# Fitting a minibinder to ribosomal protein bL12

How do you cover exposed hydrophobic side chains when lysines, arginine and acidic residues crowd their edges? That is the problem posed by large ribosomal subunit protein bL12 from Petrotoga mobilis, here paired with a 93-residue helical minibinder. Every complex below is modelled and every binding outcome predicted, with nothing measured.

Target sequence: MTKEELINEIKNMTVGELAELVKALEDEFGVSAAAPVMAAVPGVAGVSPAQQEEEKTDFKVVLKGFGDKKIGVIKVVREITNLGLKEAKDLVEKAGTPDAVIKEGVPKEEAEEIKKKLEEAGAEVELK

Starting binder: SPEEVAQYEDAVEMAEIMEKVARDEIEKLDRALAELGDPGGEEARRLRTKKFNVEAVLMIVEKGRDDADRGYVVEAGEILERLAELLDVVLRA

Computed backbone of the complex, before any changes:
């Protein structure tokens, strides 16, 4: 089957047929609809032992805004945080609130790299 | 209604995110394939398979977006959320 033939078949599907195709692909790739991929948010569970790295080794990268490039910012946040796409979108939508934390507890150099990546995508970022 | 408008806007935005992420990955895979010294090797085959899978998901996302545009907002929104998980799995394969 060529790509063109595949495209035409998909275009002609009803929404019910599309849902069945998605189900079959989920089964093929082992995506469990019941699996709680609500993976523990890593930062919550690992709070813990304050990194004893002296002074300013625990920077926090906070998203202040995304301007007119929300979609690109979501993509970069997903890459930085390793969140799923839905979770990355939800996080970016908190921009400007104290809860919009992209990373915390990181060295200054890492925080600055993350800030640079986000700013290149169009985000407004604050290190704390 | 306001609820239907919000559902439509959310569905379209999720599709746009997935389209952007998928297209960027296809570009990365094309660059990786071009840089390999053995285009018939196992790594090249793996990357081409991943590219095909990402492309297939992208086609389905585009169809789901079209269905939302044609008024199947609830059905398309549910499909697009499931596609987001599927795409994450394919991208990480």
């Amino acid at each position: 089957m060529t790509k063109e033939e595949l495209i035409n078949e998909i275009k002609n599907m009803t929404v019910g047929e599309l849902a069945e195709l998605v189900k079959a692909l989920e089964d093929e790739f082992g995506v469990s609809a019941a699996a709680p991929v609500m993976a523990a948010v890593p930062g919550v569970a690992g709070v813990s032992p304050a990194q004893q790295e002296e002074e300013k080794t625990d920077f926090k990268v906070v998203l202040k805004g995304f301007g007119d490039k929300k979609i690109g910012v979501i993509k970069v946040v997903r890459e930085i945080t390793n969140l799923g796409l839905k979770e990355a979108k939800d996080l970016v939508e908190k921009a400007g609130t104290p809860d919009a934390v992209i990373k915390e507890g990181v060295p200054k150099e890492e925080a600055e790299e993350i800030k640079k990546k986000l700013e290149e995508a169009g985000a407004e970022v604050e290190l704390k | 209604s306001p609820e239907e408008v919000a559902q439509y806007e959310d569905a379209v935005e999720m599709a746009e995110i997935m389209e952007k992420v998928a297209r960027d990955e296809i570009e990365k895979l094309d660059r990786a394939l071009a840089e390999l010294g053995d285009p018939g090797g196992e790594e090249a085959r793996r990357l081409r398979t991943k590219k095909f899978n990402v492309e297939a998901v992208l086609m389905i996302v585009e169809k789901g977006r079209d269905d939302a545009d044609r008024g199947y907002v609830v059905e398309a929104g549910e499909i697009l959320e499931r596609l987001a998980e599927l795409l994450d799995v394919v991208l990480r394969a």

All substitutions are in the binder. Each round is compared with the parent sequence, meaning the best design so far.

## Round 1: p.Ile79Tyr and p.Arg92Thr

On helix 3, Ile79 rests against target Leu18 and Ala19, while Arg92 hydrogen-bonds to target Asn82 and Leu83. This pair versus the parent sequence: weaker predicted binding.

Tyr79 meets target Leu18 and Val22, Thr92 has no lasting contact, and the binder shifts. Either the bulky ring or the lost hydrogen bonds could be responsible. Neither substitution is kept.

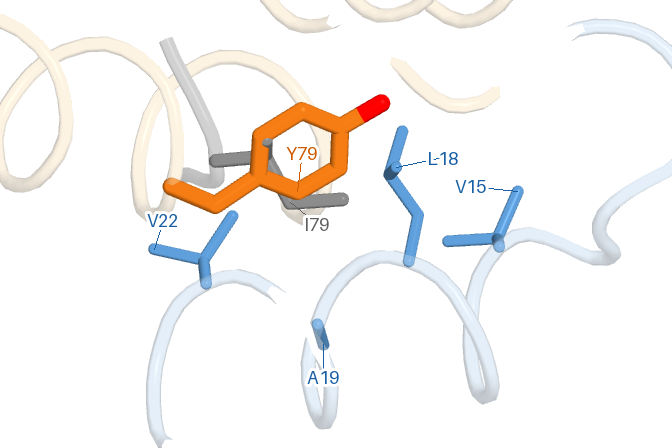
Binder p.Ile79Tyr, old side chain gray and new orange, with target Val15, Leu18, Ala19 and Val22 in blue. Only one of the repeated predictions is pictured each time, with dashes for its possible hydrogen bonds; the text goes by what most predictions agree on, which may be fewer bonds.

## Round 2: p.Ile17Met and p.Leu91Asp

Ile17 on helix 1 sits against target Ile71, Ile74 and Lys89; Leu91 on helix 3 grazes target Arg78. Compared with the parent sequence, the variant's computed binding is far worse, so it is dropped.

The binder cannot be placed reliably. Flexible methionine may fit less snugly than branched isoleucine, or aspartate may destabilize helix 3.

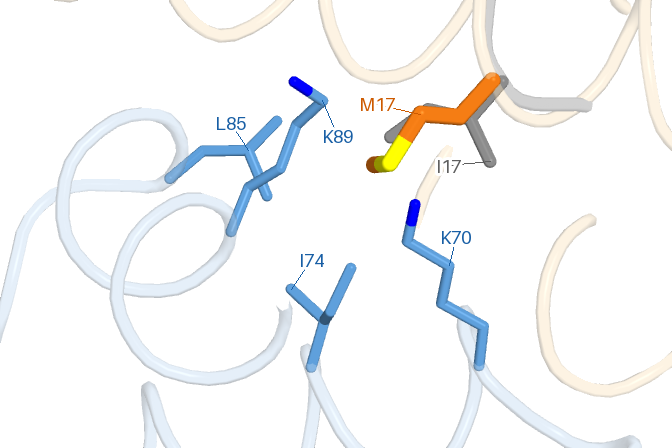
Binder p.Ile17Met with target Lys70, Ile74, Leu85 and Lys89.

## Round 3: p.Val21Gln and p.Arg23Lys

On helix 1, Val21 leans on target Lys75, and Arg23 has no regular partner. Once both substitutions are in, expected affinity is far lower, and the parent sequence stays.

No dependable complex emerges. One possibility is that polar glutamine suits the hydrocarbon stem of the target lysine less well than valine.

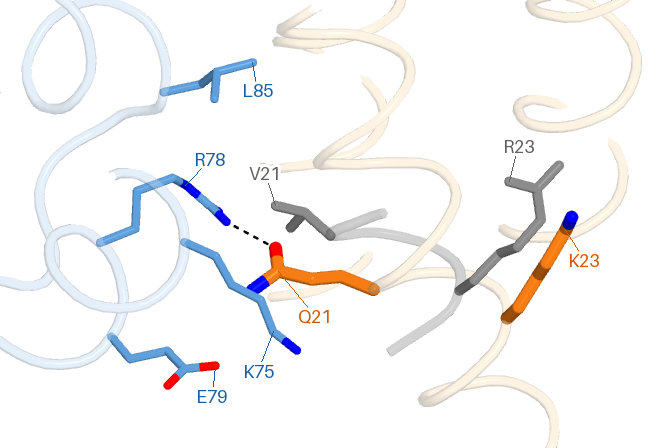
Binder p.Val21Gln and p.Arg23Lys with target Lys75, Arg78, Glu79 and Leu85.

## Round 4: p.Ile17Gln and p.Ala84Met

Ile17 covers target Ile71, Ile74 and Lys89, while Ala84 on helix 3 abuts target Leu85. Together: a much worse predicted binder, which is discarded.

Its placement is too uncertain to assign contacts. A second setback involving position 17 suggests that isoleucine matters, although Met84 could also crowd the interface.

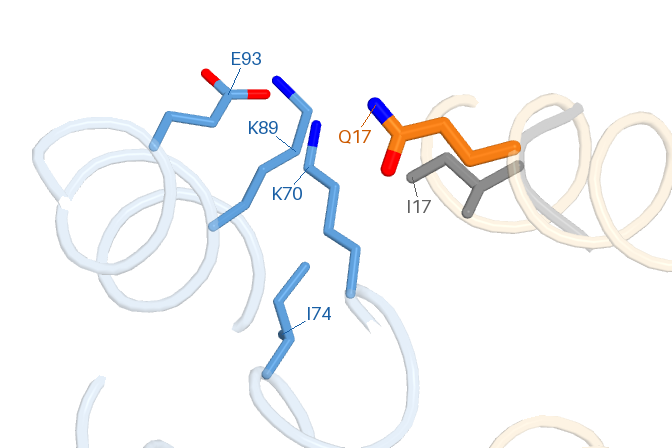
Binder p.Ile17Gln with target Lys70, Ile74, Lys89 and Glu93.

## Round 5: p.Lys63Ile and p.Leu86Trp

Lys63 on helix 2 lies across target Ile10, Lys11, Met13 and Leu18, hydrogen-bonding to that methionine's backbone. Leu86 on helix 3 contacts target Leu25 and Phe29. Against the parent sequence, modelled binding is weaker, and neither substitution stays.

Ile63 retains only target Ile10, whereas Trp86 keeps both partners. Losing lysine's reach and hydrogen bond is a plausible cause.

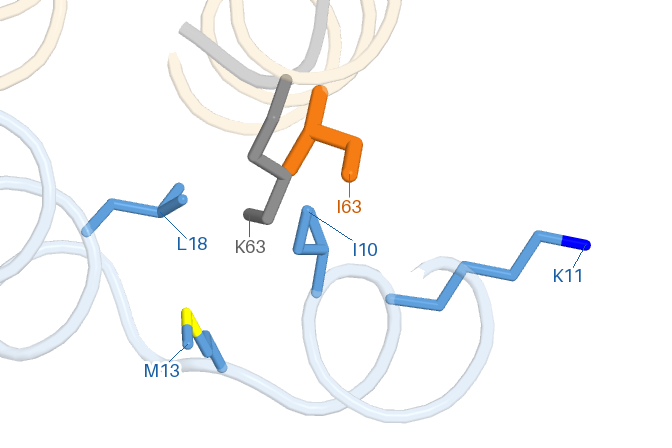
Binder p.Lys63Ile with target Ile10, Lys11, Met13 and Leu18.

## Round 6: p.Met59Asn and p.Ile60Tyr

On helix 2, Met59 spans target Lys3, Leu6, Ile7 and Ile10, and Ile60 meets target Leu18 and Leu21. The variant's predicted binding is judged worse, so it is set aside.

Asn59 reaches only target Ile10, while Tyr60 adds target Ile10 and Met13. The ring may not compensate for putting a short, polar amide on a greasy patch.

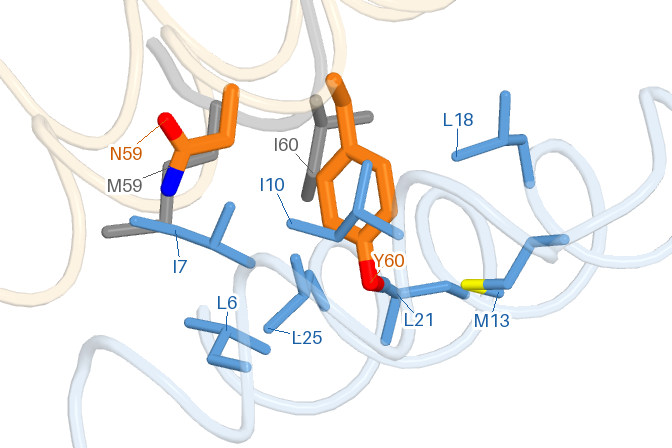
Binder p.Met59Asn and p.Ile60Tyr with target Leu6, Ile7, Ile10, Met13, Leu18 and Leu21.

## Round 7: p.Met14Leu and p.Ala56Val

Met14 on helix 1 touches target Lys86; Ala56 on helix 2 has no persistent contact. With both substitutions in place, predicted affinity is higher, and this becomes the parent sequence.

Leu14 has no steady partner here, and Val56 brushes target Leu6 and Leu25. Valine may fill a small hydrophobic gap, but the two effects cannot be separated.

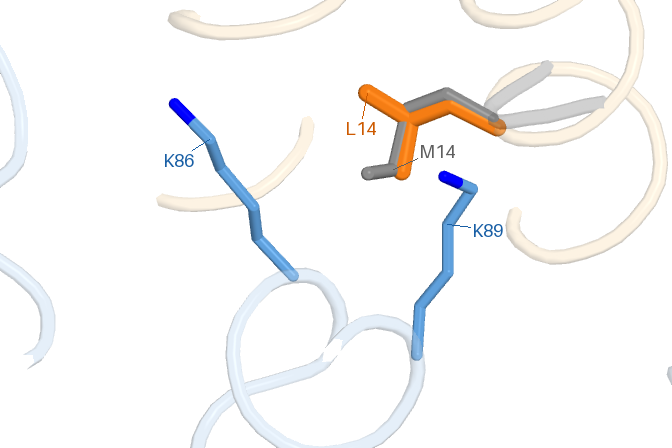
Binder p.Met14Leu with target Lys86 and Lys89.

## Round 8: p.Ile60Ala and p.Leu86Ile

Ile60 contacts target Leu18 and Leu21, and Leu86 now covers target Leu25, Phe29 and Val31. The pair: essentially no change in computed binding, so the parent sequence stands.

Ala60 only skims target Ile10, Leu18 and Leu21; Ile86 keeps its partners and adds target Glu26. Bulk at position 60 may be dispensable, or the effects may cancel.

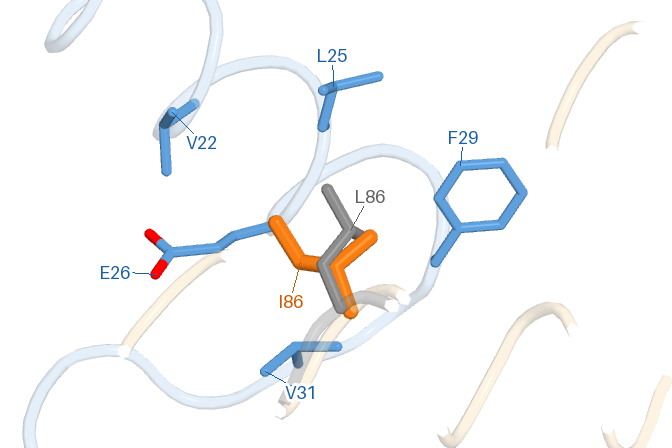
Binder p.Leu86Ile with target Val22, Leu25, Glu26, Phe29 and Val31.

## Round 9: p.Ile17Gln and p.Asp88Tyr

Ile17 lies against target Ile71, Ile74 and Lys89. Asp88 on helix 3 forms a salt bridge with target Arg78 and a hydrogen bond to the backbone of target Leu85. Versus the parent sequence: far weaker predicted binding, and neither is retained.

The binder moves, bringing Gln17 to target Val44 and Ala45, and Tyr88 to target Ala40, Ala50 and Gln51. Removing a hydrophobic and a charged anchor together probably undermines the original arrangement.

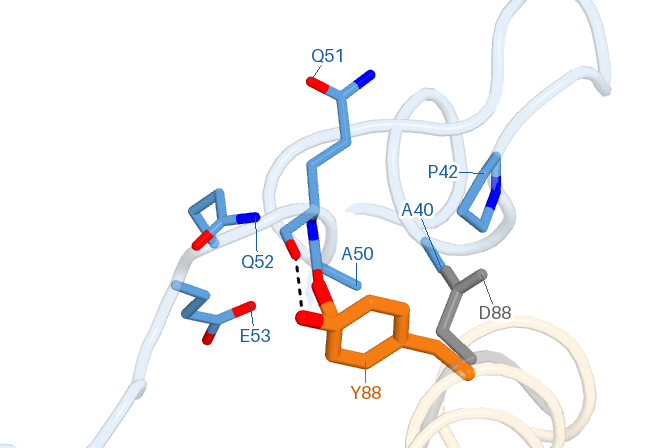
Binder p.Asp88Tyr, old binder overlaid on the new pose, with target Ala40, Pro42, Ala50 and Gln51.

## Round 10: p.Asp24Gln and p.Asp88Tyr

Asp24 on helix 1 contacts target Lys75, while Asp88 engages target Arg78, Gly84 and Leu85. Set against the parent sequence, this variant is predicted to bind far worse and is dropped.

No trustworthy pose results. Both acids face basic target residues, so lost charge pairing is plausible; p.Asp88Tyr is the factor shared with round 9.

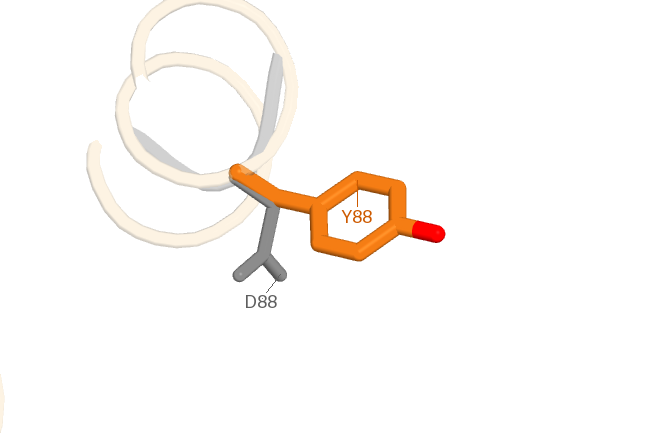
Binder p.Asp88Tyr, old binder overlaid on the new pose, with no target residue near enough to draw.

## Round 11: p.Ile60Ala and p.Glu85Arg

Ile60 rests on target Leu18 and Leu21; Glu85 on helix 3 grazes target Val31. Once both are replaced, expected affinity is higher, giving a new parent sequence.

Ala60 lightly touches target Ile10 and Leu18, and Arg85 skims target Val31, Ala33 and Ala35. These contacts explain little. The charge reversal might suit the region around target Glu26, though no new salt bridge appears.

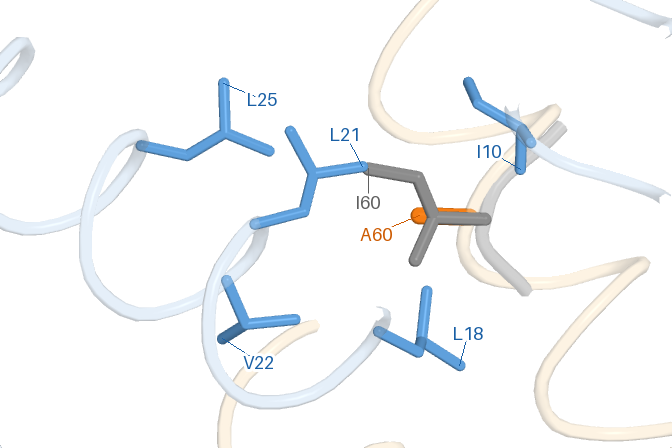
Binder p.Ile60Ala with target Ile10, Leu18, Leu21, Val22 and Leu25.

## Round 12: p.Glu13Ala and p.Asp66Arg

Glu13 on helix 1 pairs with target Lys70 and touches target Lys89, but lies near acidic target Glu93. Asp66 on helix 2 has no stable contact. Together: a slightly better predicted binder, and both carry forward.

Ala13 just reaches target Lys89, and Arg66 brushes target Lys11. Relief of repulsion may narrowly outweigh the lost salt bridge.

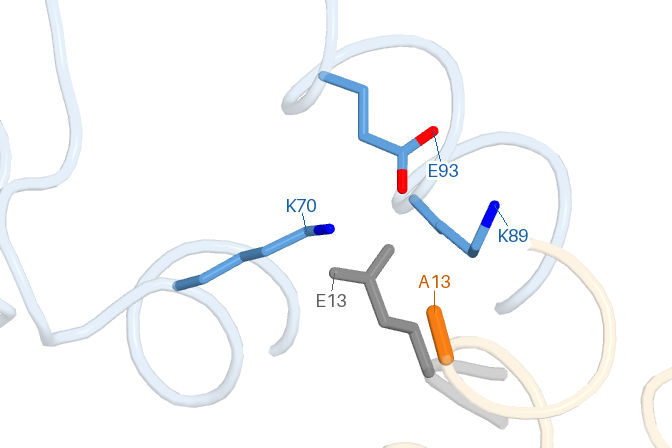
Binder p.Glu13Ala with target Lys70, Lys89 and Glu93.

## Round 13: p.Asp10Glu and p.Arg85Glu

Asp10 on helix 1 bridges to target Lys89, near target Asp90 and Glu93. Arg85 now has no consistent partner. This pair versus the parent sequence: much weaker modelled binding, so neither stays.

Glu10 keeps the bridge and Glu85 meets target Val31, while several helix 1 contacts disappear. Restoring negative charge at position 85 may hurt, as may the longer acid at position 10.

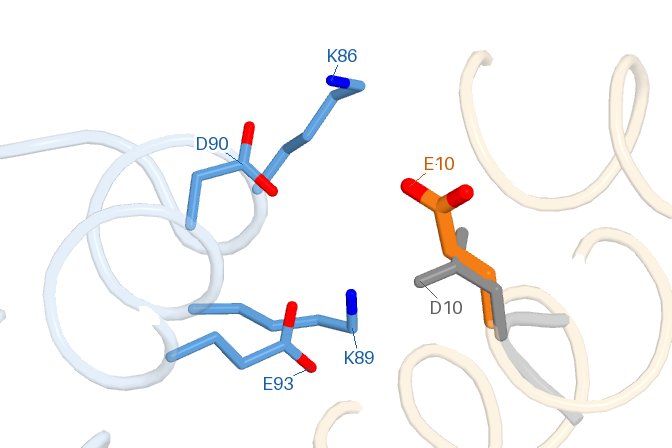
Binder p.Asp10Glu with target Lys86, Lys89, Asp90 and Glu93.

## Round 14: p.Arg85Glu and p.Ala93Gln

Neither Arg85 nor the terminal Ala93 holds a steady target contact. The variant's computed binding is judged far worse, and the parent sequence remains.

Glu85 grazes target Val31 and Ser32, Gln93 grazes target Phe29, and binder Asp10 trades target Lys89 for target Arg78. Two large losses sharing p.Arg85Glu suggest that charge matters here, although it never changes alone.

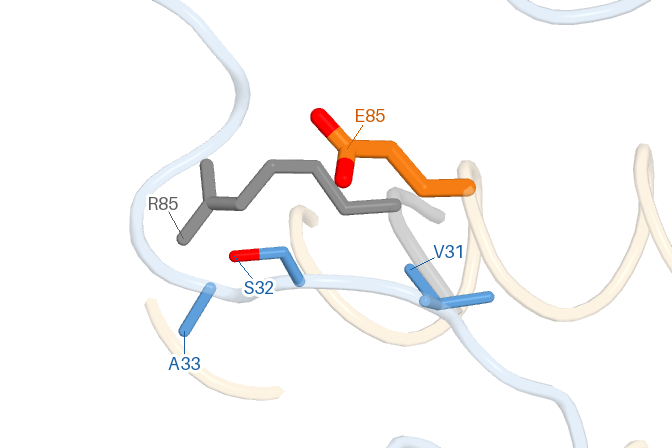
Binder p.Arg85Glu with target Val31, Ser32 and Ala33.

## Round 15: p.Gly64Tyr and p.Arg82Ile

Gly64 on helix 2 scarcely reaches target Leu18. Arg82 on helix 3 lies on target Val22 and pairs with target Glu26. With both replaced, predicted affinity is far lower, and the variant is discarded.

The binder shifts: Ile82 meets target Val15, Leu18 and Ala19, and Tyr64 brushes target Ile10, Lys11 and Met13. The missing salt bridge, the added ring or both could be responsible.

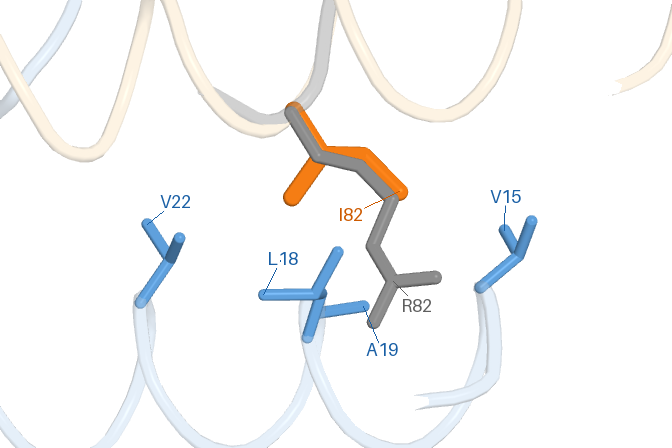
Binder p.Arg82Ile, old binder overlaid on the new pose, with target Val15, Leu18, Ala19 and Val22.

## What this target wants

The best design comes from round 12 and is predicted to bind far better than the start. It carries p.Glu13Ala, p.Met14Leu, p.Ala56Val, p.Ile60Ala, p.Asp66Arg and p.Glu85Arg.

Final binder: SPEEVAQYEDAVALAEIMEKVARDEIEKLDRALAELGDPGGEEARRLRTKKFNVEVVLMAVEKGRRDADRGYVVEAGEILERLARLLDVVLRA

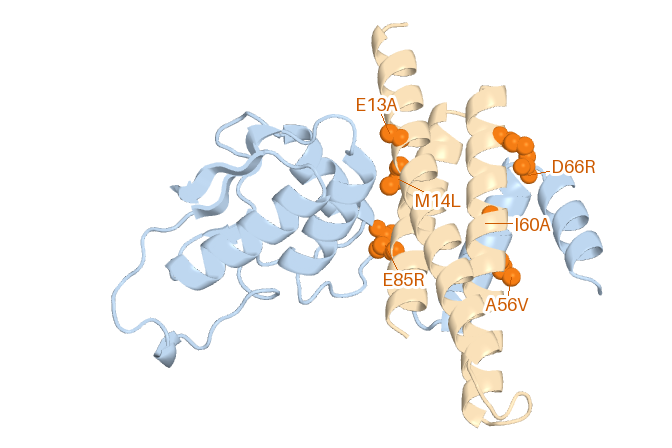
The final complex, target pale blue and binder pale orange, with side chains that differ from the start as orange spheres.

Because substitutions come in pairs, each positional preference is an inference. The predictions favor hydrophobic binder side chains of moderate size: Ile17 on target Ile71 and Ile74, Val21 along target Lys75, Met59 across target Leu6, Ile7 and Ile10, and Val56 and Leu86 around target Leu25. Alanine suffices at binder position 60.

They also favor keeping the binder's polar anchors: Lys63 and Arg92 for hydrogen bonds to the target backbone, Arg82 for target Glu26, and Asp88 for target Arg78. At the binder's rim, arginine is preferred at position 85 and, more tentatively, alanine at 13.

The binder changes to avoid, on these predictions, are polar amides at 17, 21 or 59, glutamate at 85, and aromatic rings at 60, 64, 79, 86 or 88.